# Interface replacements in a minibinder against a carbamoyl-phosphate synthase L subunit-like protein

A loop tyrosine lies against several strands of the starting binder, in a site it shares with a phenylalanine and a group of arginines. The site belongs to a carbamoyl-phosphate synthase L subunit-like protein from Pseudomonadota, and the binder is a 67-residue miniprotein. Every structure and every verdict on binding here comes from computation, not measurement.

Target sequence, possibly a single domain: MFEKIVIANRGAIACRILRTLRTLDVTGVAIYAEADRASRHVSEATVAHALGDGPASATYLDTAKTLEIARHEGVQAIHPGYGFLSENAAFGEACEAAGIAFIGPTPTQLRAFGLKHGTRHRRTTGRADARRHRPAR

Starting binder sequence: MKKRVVIDYDKEDQILEVTANDGEYEDFEVSVGLARAMAERIKAEYEAKGYEVIILDLDGVLNDENQ

Folding the sequences together gives this model.
């Protein structure tokens, strides 16, 4: 059973993973680019580590920084979510070589996903808006 | 390398999230009733840029089986 996991992602997927980890009594470690310091996935995590300033290639895609954080926190696993490092085979191999499980769907599993699950009963006002929400940088 | 993007809609937060394996990221606050149309528009945009697009649909909003 894992006690502590790094979430190597951001945004809504990171928040979803954190919520699941809380129901399992597993500590979620968030990582974040400086532009995302105030993001909800950071505030919802028990522990958070800065990746520094820069584009995704220097932050969320920086495999060495992510592994360094994972080792520092003594995590048993990294969950990459989707996109970002989730499809990086070399990163997954480096995690396993370091004794850290790499949890995440493969691209094949993502394509096979479409399983419906229960509707949440949170009522929201249906606004006819779509707008660009604050992207990183 | 093959560029790939995942599109998912979080029904609870009403956010359409776009996350690519090259680090591209966008999110949009969009109502449940508009999420499918928005996702299809974004899918076409990323396909035009050479991405393979995966519609993840974890909360079942983007599939049309329960319109």
């Amino acid at each position: 059973m894992f006690e502590k996991i790094v979430i190597a992602n951001r945004g809504a997927i990171a928040c979803r993973i954190l919520r699941t980890l809380r129901t399992l009594d597993v500590t979620g470690v968030a990582i974040y680019a400086e532009a995302d310091r105030a993001s909800r996935h950071v505030s919802e995590a028990t522990v958070a580590h800065a990746l520094g300033d820069g584009p995704a290639s220097a932050t969320y895609l920086d495999t060495a920084k992510t592994l360094e954080i994972a080792r520092h926190e003594g995590v048993q696993a990294i969950h990459p979510g989707y996109g970002f490092l989730s499809e990086n085979a070399a990163f997954g191999e480096a995690c396993e070589a370091a004794g850290i499980a790499f949890i995440g769907p493969t691209p094949t599993q993502l394509r096979a996903f479409g399983l419906k699950h229960g509707t949440r009963h949170r009522r929201t006002t249906g606004r006819a808006d779509a707008r660009r929400h604050r992207p990183a940088r | 390398m093959k560029k790939r993007v995942v599109i998912d809609y979080d029904k609870e937060d009403q956010i359409l999230e776009v996350t690519a394996n090259d680090g591209e990221y966008e999110d949009f606050e969009v109502s449940v009733g508009l999420a499918r149309a928005m996702a299809e528009r974004i899918k076409a945009e990323y396909e035009a840029k050479g991405y393979e697009v995966i519609i993840l649909d974890l909360d079942g909003v983007l599939n049309d089986e329960n319109q």

Each round makes replacements in the baseline, the best design so far, and is judged against it. Replacement positions always refer to the binder.

## The loop after strand 2 and the neighbouring strands

Round 1 changes N to V at position 21, where the loop asparagine rests against target E87 and hydrogen-bonds to it. If valine is introduced, the predicted verdict for binding is severe impairment, and the baseline stands. No reliable pose emerges. Valine's side chain cannot form the hydrogen bond, and its branching may also suit the loop poorly.

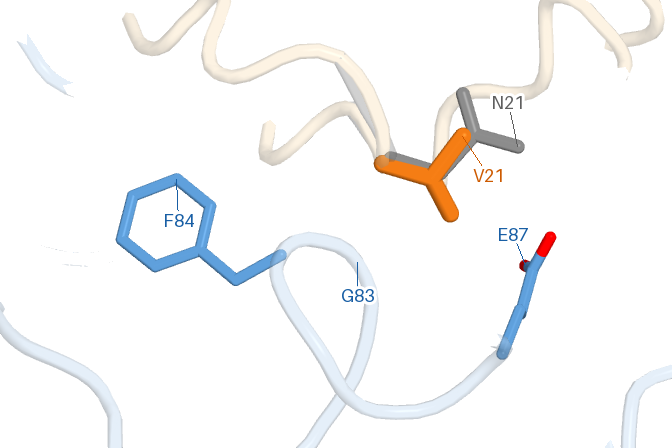
N to V at position 21 on the earlier pose, with the old side chain gray, the new one orange, and target G83, F84 and E87 blue. Only one of the repeated predictions is pictured each time, with dashes for its possible hydrogen bonds; the text goes by what most predictions agree on, which may be fewer bonds.

Round 2 changes Y to F at position 25, S to P at position 31 and I to E at position 54. Binder Y25 lies against target R10 and F84, I54 meets target L110 and R111, and S31 has no stable partner. The combination: about the same predicted binding, and it is not retained. The binder docks differently, with F25 on target I103 and G104, E54 on target T23, and P31 still unengaged. The tie therefore says little about what the original interface tolerates.

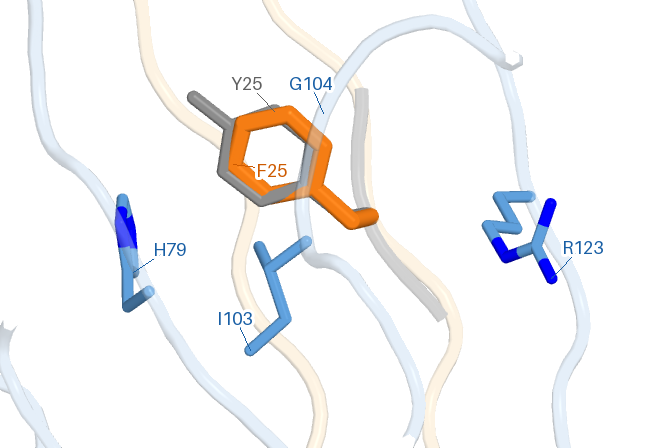
Y to F at position 25, with the old binder laid onto the new pose, near target H79, I103, G104 and R123.

Round 3 changes D to S at position 8, N to L at position 21 and E to A at position 26. Binder D8 forms a salt bridge with target R16 and touches target Y82, N21 bonds to target E87, and E26 has no lasting contact. Relative to the baseline, the variant is predicted to bind far more poorly and is dropped. It cannot be placed with confidence. As in round 1, a hydrophobic residue at position 21 may contribute, although the lost salt bridge is another candidate.

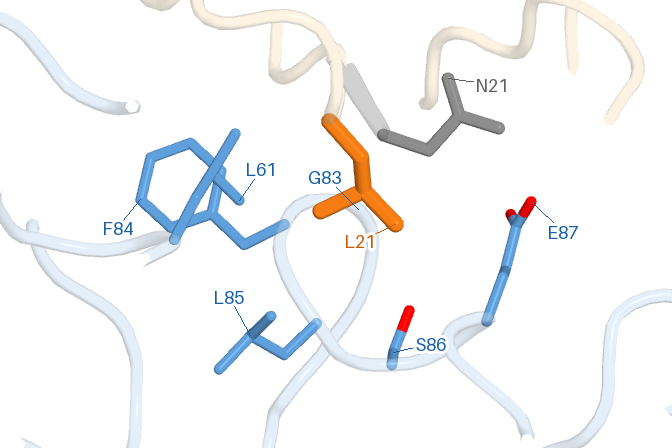
N to L at position 21 on the earlier pose, near target L61 and G83 through E87.

## Strands 1 and 4 and their adjoining loops

Round 4 changes D to H at position 8, E to R at position 12 and E to Q at position 52. Binder D8 pairs with target R16 and touches target Y82, E12 grazes target R19, and E52 pairs with target R111. If these replacements are introduced, the predicted verdict is improvement, and the variant becomes the baseline.

In a shifted pose, H8 rests on target A12 and I13, R12 lies against target R19 despite their like charges, and Q52 brushes target H117. Binder I15 gains contact with target A12, and binder E17 with target G11. The salt bridge from binder D10 to target R19 is lost, as is the hydrogen bond from binder N21 to target E87. Closer packing around target G11 to I13 may outweigh the lost polar contacts, but no single replacement can be credited.

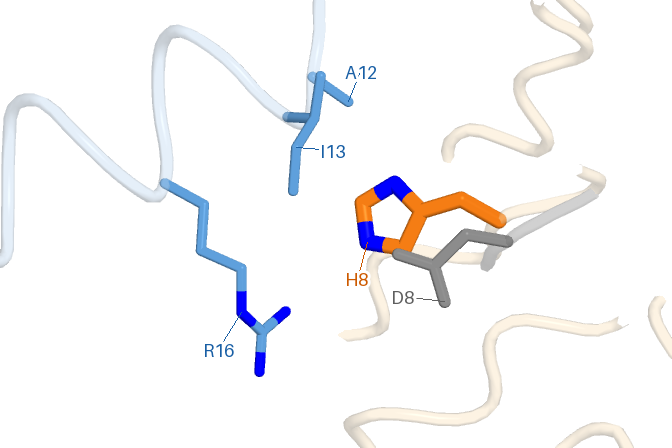
D to H at position 8, with the old binder laid onto the new pose, near target A12, I13 and R16.

Round 5 changes R to K at position 4, where the strand 1 arginine forms a salt bridge with target E87. Lysine here: a better binder by prediction, and the new baseline, which also carries the round 4 replacements. K4 keeps the salt bridge as the pose shifts. Its smaller charged group may fit more easily, but the contacts do not explain the gain.

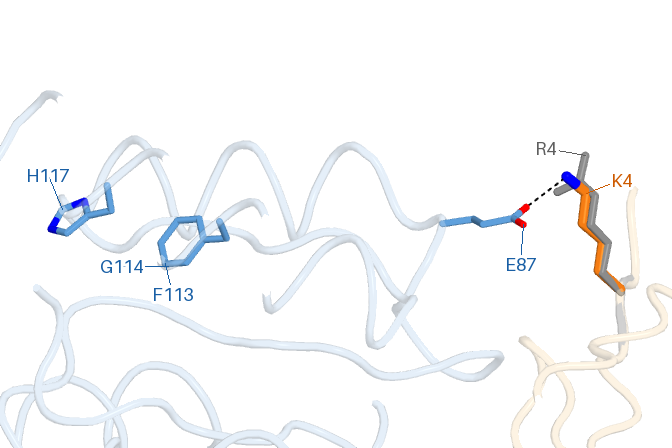
R to K at position 4, with target E87, F113, G114 and H117.

Round 6 changes D to E at position 10, D to Q at position 22 and L to P at position 56. Binder D10 pairs with target R16, D22 grazes target L61, and L56 rests on target Y82. Relative to the baseline, these replacements make a far poorer predicted binder and are discarded. No dependable pose results. Proline lacks a backbone amide hydrogen and could disrupt strand 4, though its effect is not isolated.

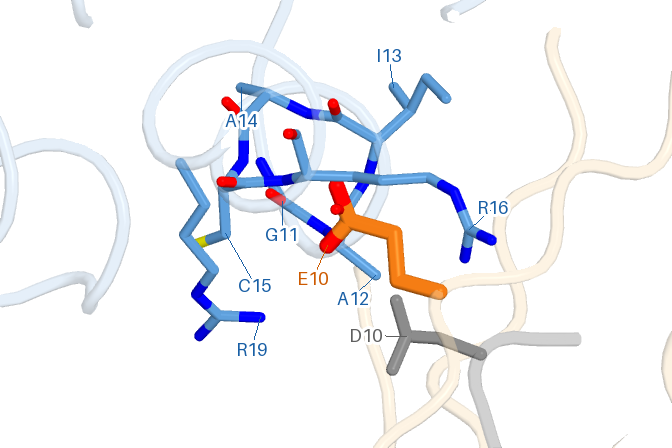
D to E at position 10 on the earlier pose, near target G11 through R16 and R19.

Round 7 changes L to Y at position 58, where the loop leucine contacts target R16 and P107. If tyrosine is introduced, the expected verdict is severe impairment, so leucine stays. The binder adopts another pose, with Y58 against target R19. The larger, rigid ring probably does not fit the space that leucine fills.

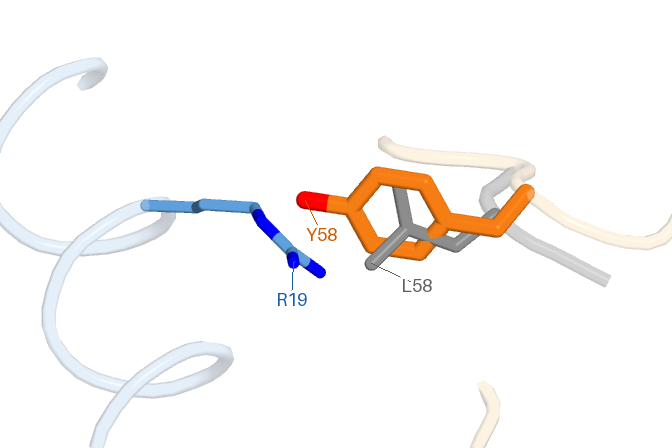
L to Y at position 58, with the old binder laid onto the new pose, beside target R19.

## Strands 2 and 3 at the start of a target helix

Round 8 changes Y to W at position 25, whose ring extends from strand 3 to target R10 and F84. Tryptophan here: a much worse predicted binder, and it is not kept. No convincing complex forms. Aromatic rings generally pair well with arginine and phenylalanine, so the indole's bulk or the missing hydroxyl may be responsible.

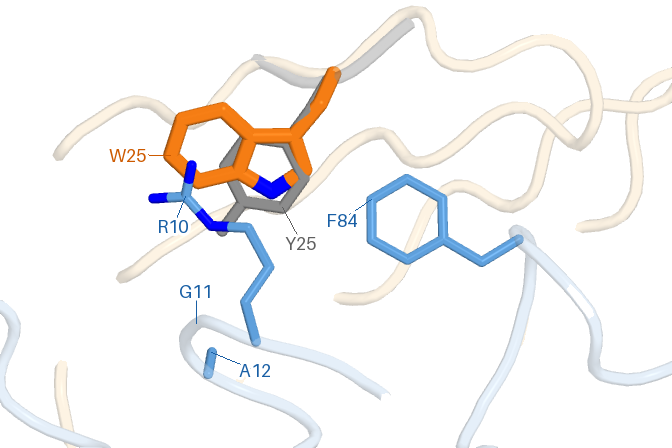
Y to W at position 25 on the earlier pose, near target R10, G11, A12 and F84.

Round 9 changes E to D at position 17. This strand 2 glutamate lies against target G11 and A12 and hydrogen-bonds to the backbone of target A12 and I13. Relative to the baseline, aspartate makes a far poorer binder by prediction and is rejected. D17 keeps the hydrogen bonds and the A12 contact but loses target G11, and the pose shifts, restoring the bridge from binder D10 to target R19. Exposed backbone amides at the start of a helix suit a carboxylate, and the shorter side chain may reach them only by displacing the binder.

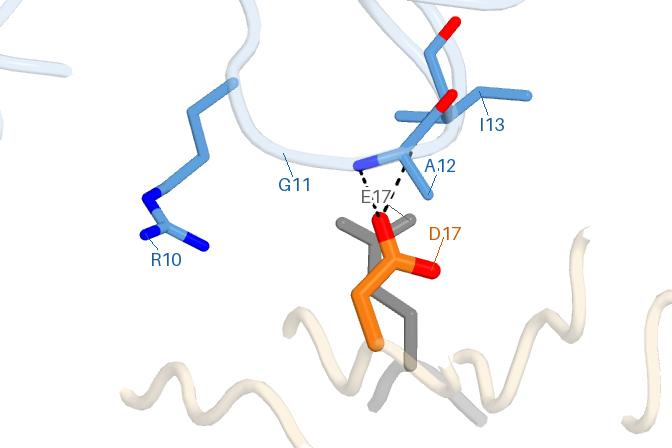
E to D at position 17, with target R10, G11, A12 and I13.

Round 10 changes R to W at position 12, D to T at position 13 and E to K at position 17. Binder R12 touches target R19, D13 forms salt bridges with target R19 and R40, and E17 caps the target helix. If this set is introduced, the computed verdict is severe impairment, and the baseline holds. The pose is unresolved. Removing acids and adding lysine plausibly conflicts with both the arginines and the helix's positively polarized end.

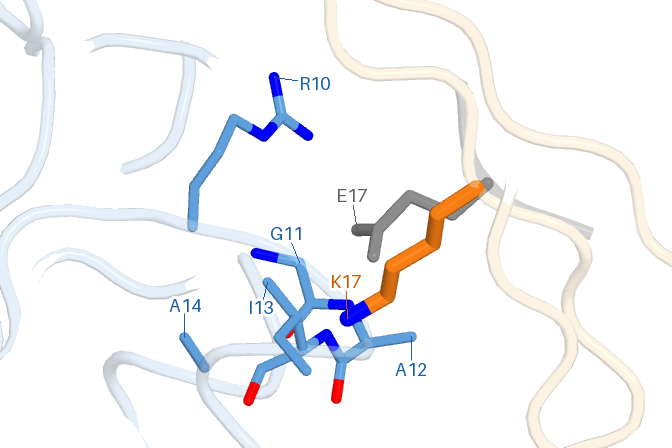
E to K at position 17 on the earlier pose, near target R10 through A14.

Round 11 changes E to S at position 17, A to S at position 20 and D to R at position 27. Binder E17 caps the helix, A20 shares a backbone hydrogen bond with target F84, and D27 brushes target R10. Together: much worse predicted binding, and none is retained. In a different pose, S17 and R27 lack stable partners and S20 only grazes target A101. Serine may be too short to replace the glutamate, while R27 could be repelled by target R10.

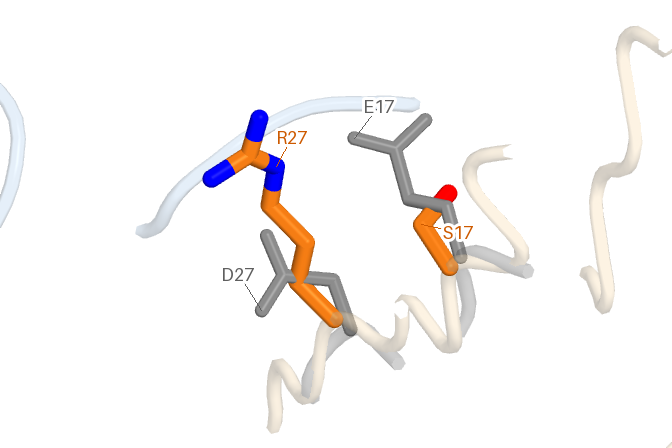
E to S at position 17 and D to R at position 27, with the old binder laid onto the new pose and no target residue near enough to draw.

## The hairpin of strands 1 and 2

Round 12 changes R to W at position 12 alone, where the loop arginine lies against target R19. Relative to the baseline, tryptophan makes a poorer predicted binder, so arginine stays. The pose shifts, and W12 only skims target T124. Losing the contact with R19 may cost more than relieving the like-charge pairing gains. The loss is smaller than in round 10, suggesting that the other replacements there added to the damage.

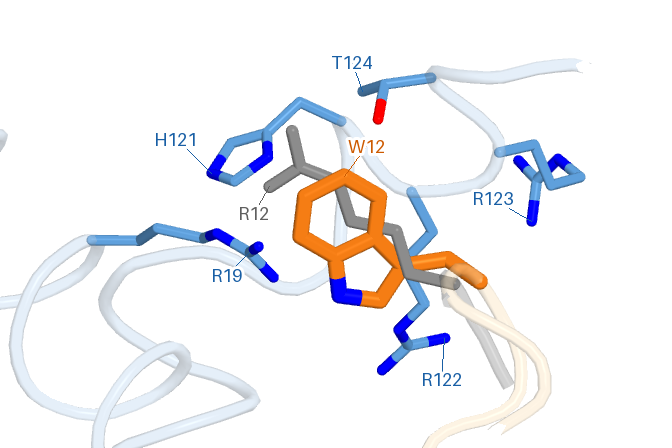
R to W at position 12, with the old binder laid onto the new pose, near target R19 and H121 through T124.

Round 13 changes V to I at position 6, where the strand 1 valine rests on target Y82. If isoleucine is introduced, the predicted verdict is impairment, and valine is kept. I6 still meets Y82, but in a shifted pose. The contacts give no clear cause, though the extra carbon may crowd a close fit.

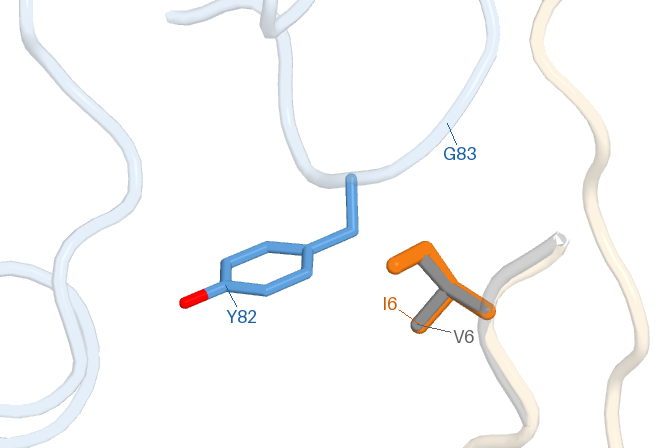
V to I at position 6, with the old binder laid onto the new pose, near target Y82 and G83.

Round 14 changes K to N at position 4, D to I at position 13 and E to H at position 17. Binder K4 pairs with target E87, D13 pairs with target R19 and R40, and E17 caps the helix. The combination: a far worse binder by computation, and it is set aside. No trustworthy pose is found. Each replacement removes a charged group that engaged the target, so the loss may be cumulative.

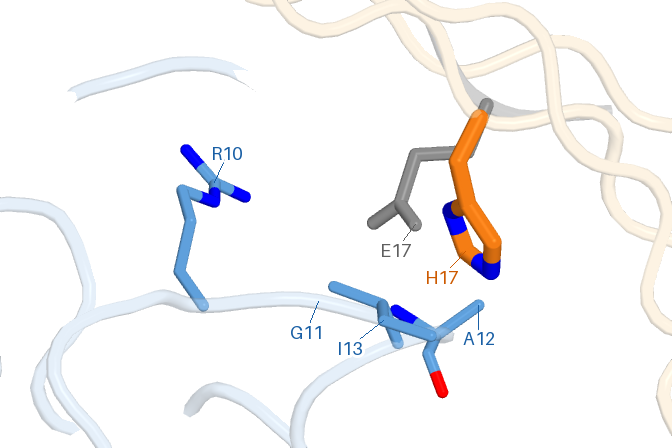
E to H at position 17 on the earlier pose, near target R10 through I13.

Round 15 changes E to Q at position 17, exchanging the carboxylate held against target G11 to I13 for an amide. Relative to the baseline, glutamine is expected to make a far poorer binder and is not adopted. In a shifted pose, Q17 touches target G11 and hydrogen-bonds to the backbone of target R10, A12 and I13. Because length and hydrogen bonding survive, the negative charge is probably what is missed.

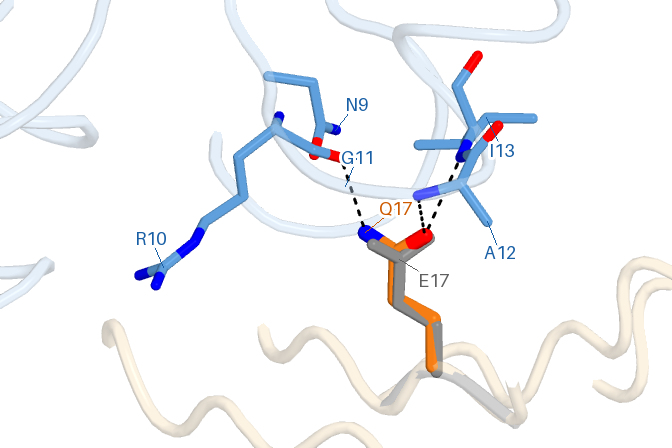
E to Q at position 17, with the old binder laid onto the new pose, near target N9 through I13.

## Acidic residues facing target L61 and R16

Round 16 changes D to T at position 22, a loop site in marginal contact with target L61. If threonine is introduced, the modelled verdict is severe impairment, and the baseline is unchanged. The binder docks differently, with T22 making a backbone hydrogen bond to target M1. Aspartate often stabilizes turns, so its role here may be to shape the loop.

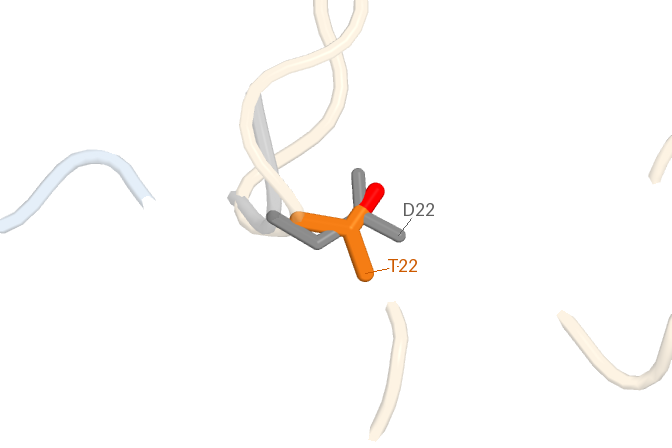
D to T at position 22, with the old binder laid onto the new pose and no target residue near enough to draw.

Round 17 changes D to W at position 10, E to M at position 17 and D to W at position 59. The aspartates form salt bridges with target R16, and the glutamate caps the helix. Together: much worse predicted binding, and the set is dropped. The binder finds no well-defined placement, plausibly because hydrophobic side chains can neither balance the arginine's charge nor replace the carboxylate at the helix.

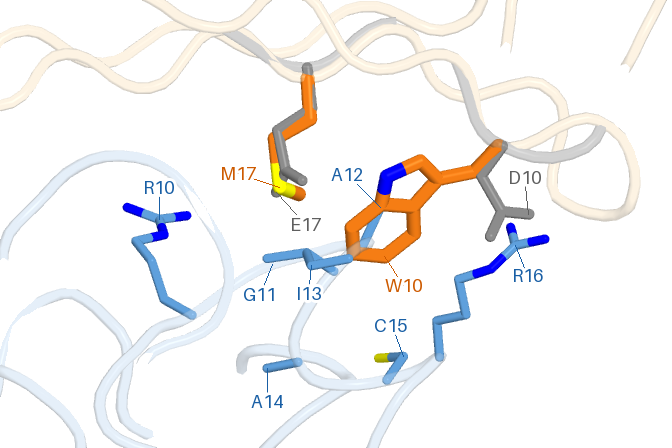
D to W at position 10 and E to M at position 17 on the earlier pose, near target R10 through R16.

Round 18 changes D to E at position 22, lengthening the acid that grazes target L61. Relative to the baseline, glutamate makes a far poorer predicted binder, so aspartate remains. E22 still brushes L61, but the pose shifts, separating binder E17 from target G11 and binder Y25 from target F84. Taken with round 16, this suggests that aspartate's geometry helps position the neighbouring strands and that charge alone is insufficient.

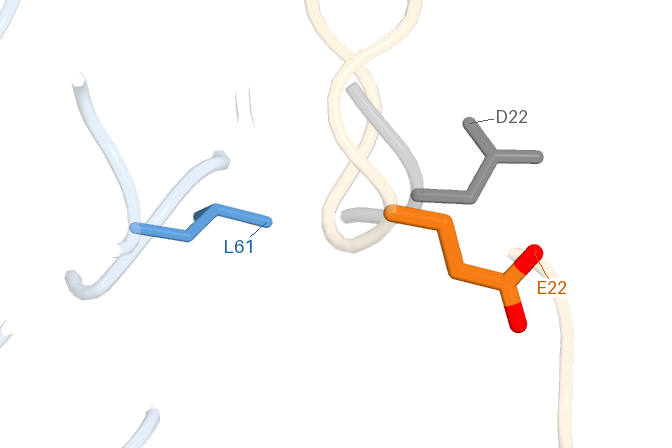
D to E at position 22, with the old binder laid onto the new pose, beside target L61.

## The whole interface

The best design is the one from round 5, which is predicted to bind far better than the start. It carries R to K at position 4, D to H at position 8, E to R at position 12 and E to Q at position 52.

Final binder sequence: MKKKVVIHYDKRDQILEVTANDGEYEDFEVSVGLARAMAERIKAEYEAKGYQVIILDLDGVLNDENQ

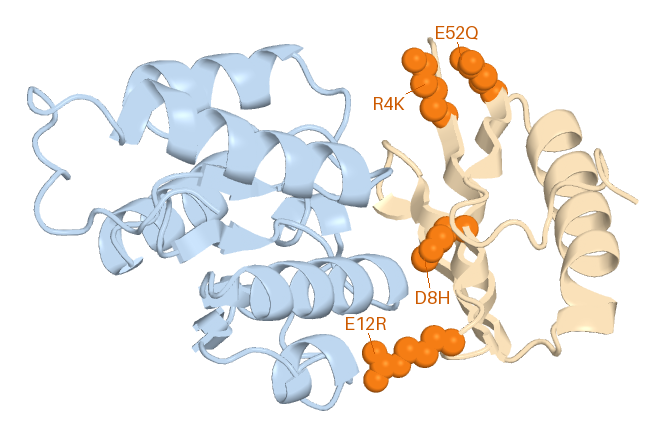
The final complex, with the target pale blue, the binder pale orange, and side chains that differ from the start as orange spheres.

The predictions favor a binder that caps the target helix at A12 and I13 with glutamate at position 17, where both length and charge appear to matter. Binder H8 and I15 pack beside this cap. Acids meet the target's arginines, with binder D10 and D59 at target R16 and binder D13 at target R19 and R40, although these were replaced only in combinations. More negative charge is not always favored, since the improved design gives up the acids at positions 8, 12 and 52.

Along the target's Y82 to F84 loop, the favored design places V6, T19, Y25 and L56 in close contact and adds a backbone hydrogen bond from A20. The predictions prefer lysine to arginine at position 4, opposite target E87, and arginine to tryptophan at position 12. They also favor aspartate at position 22 and, as tested in the starting design, asparagine at position 21. They argue against larger side chains at positions 6, 25 and 58, and against shortening or neutralizing the glutamate at position 17.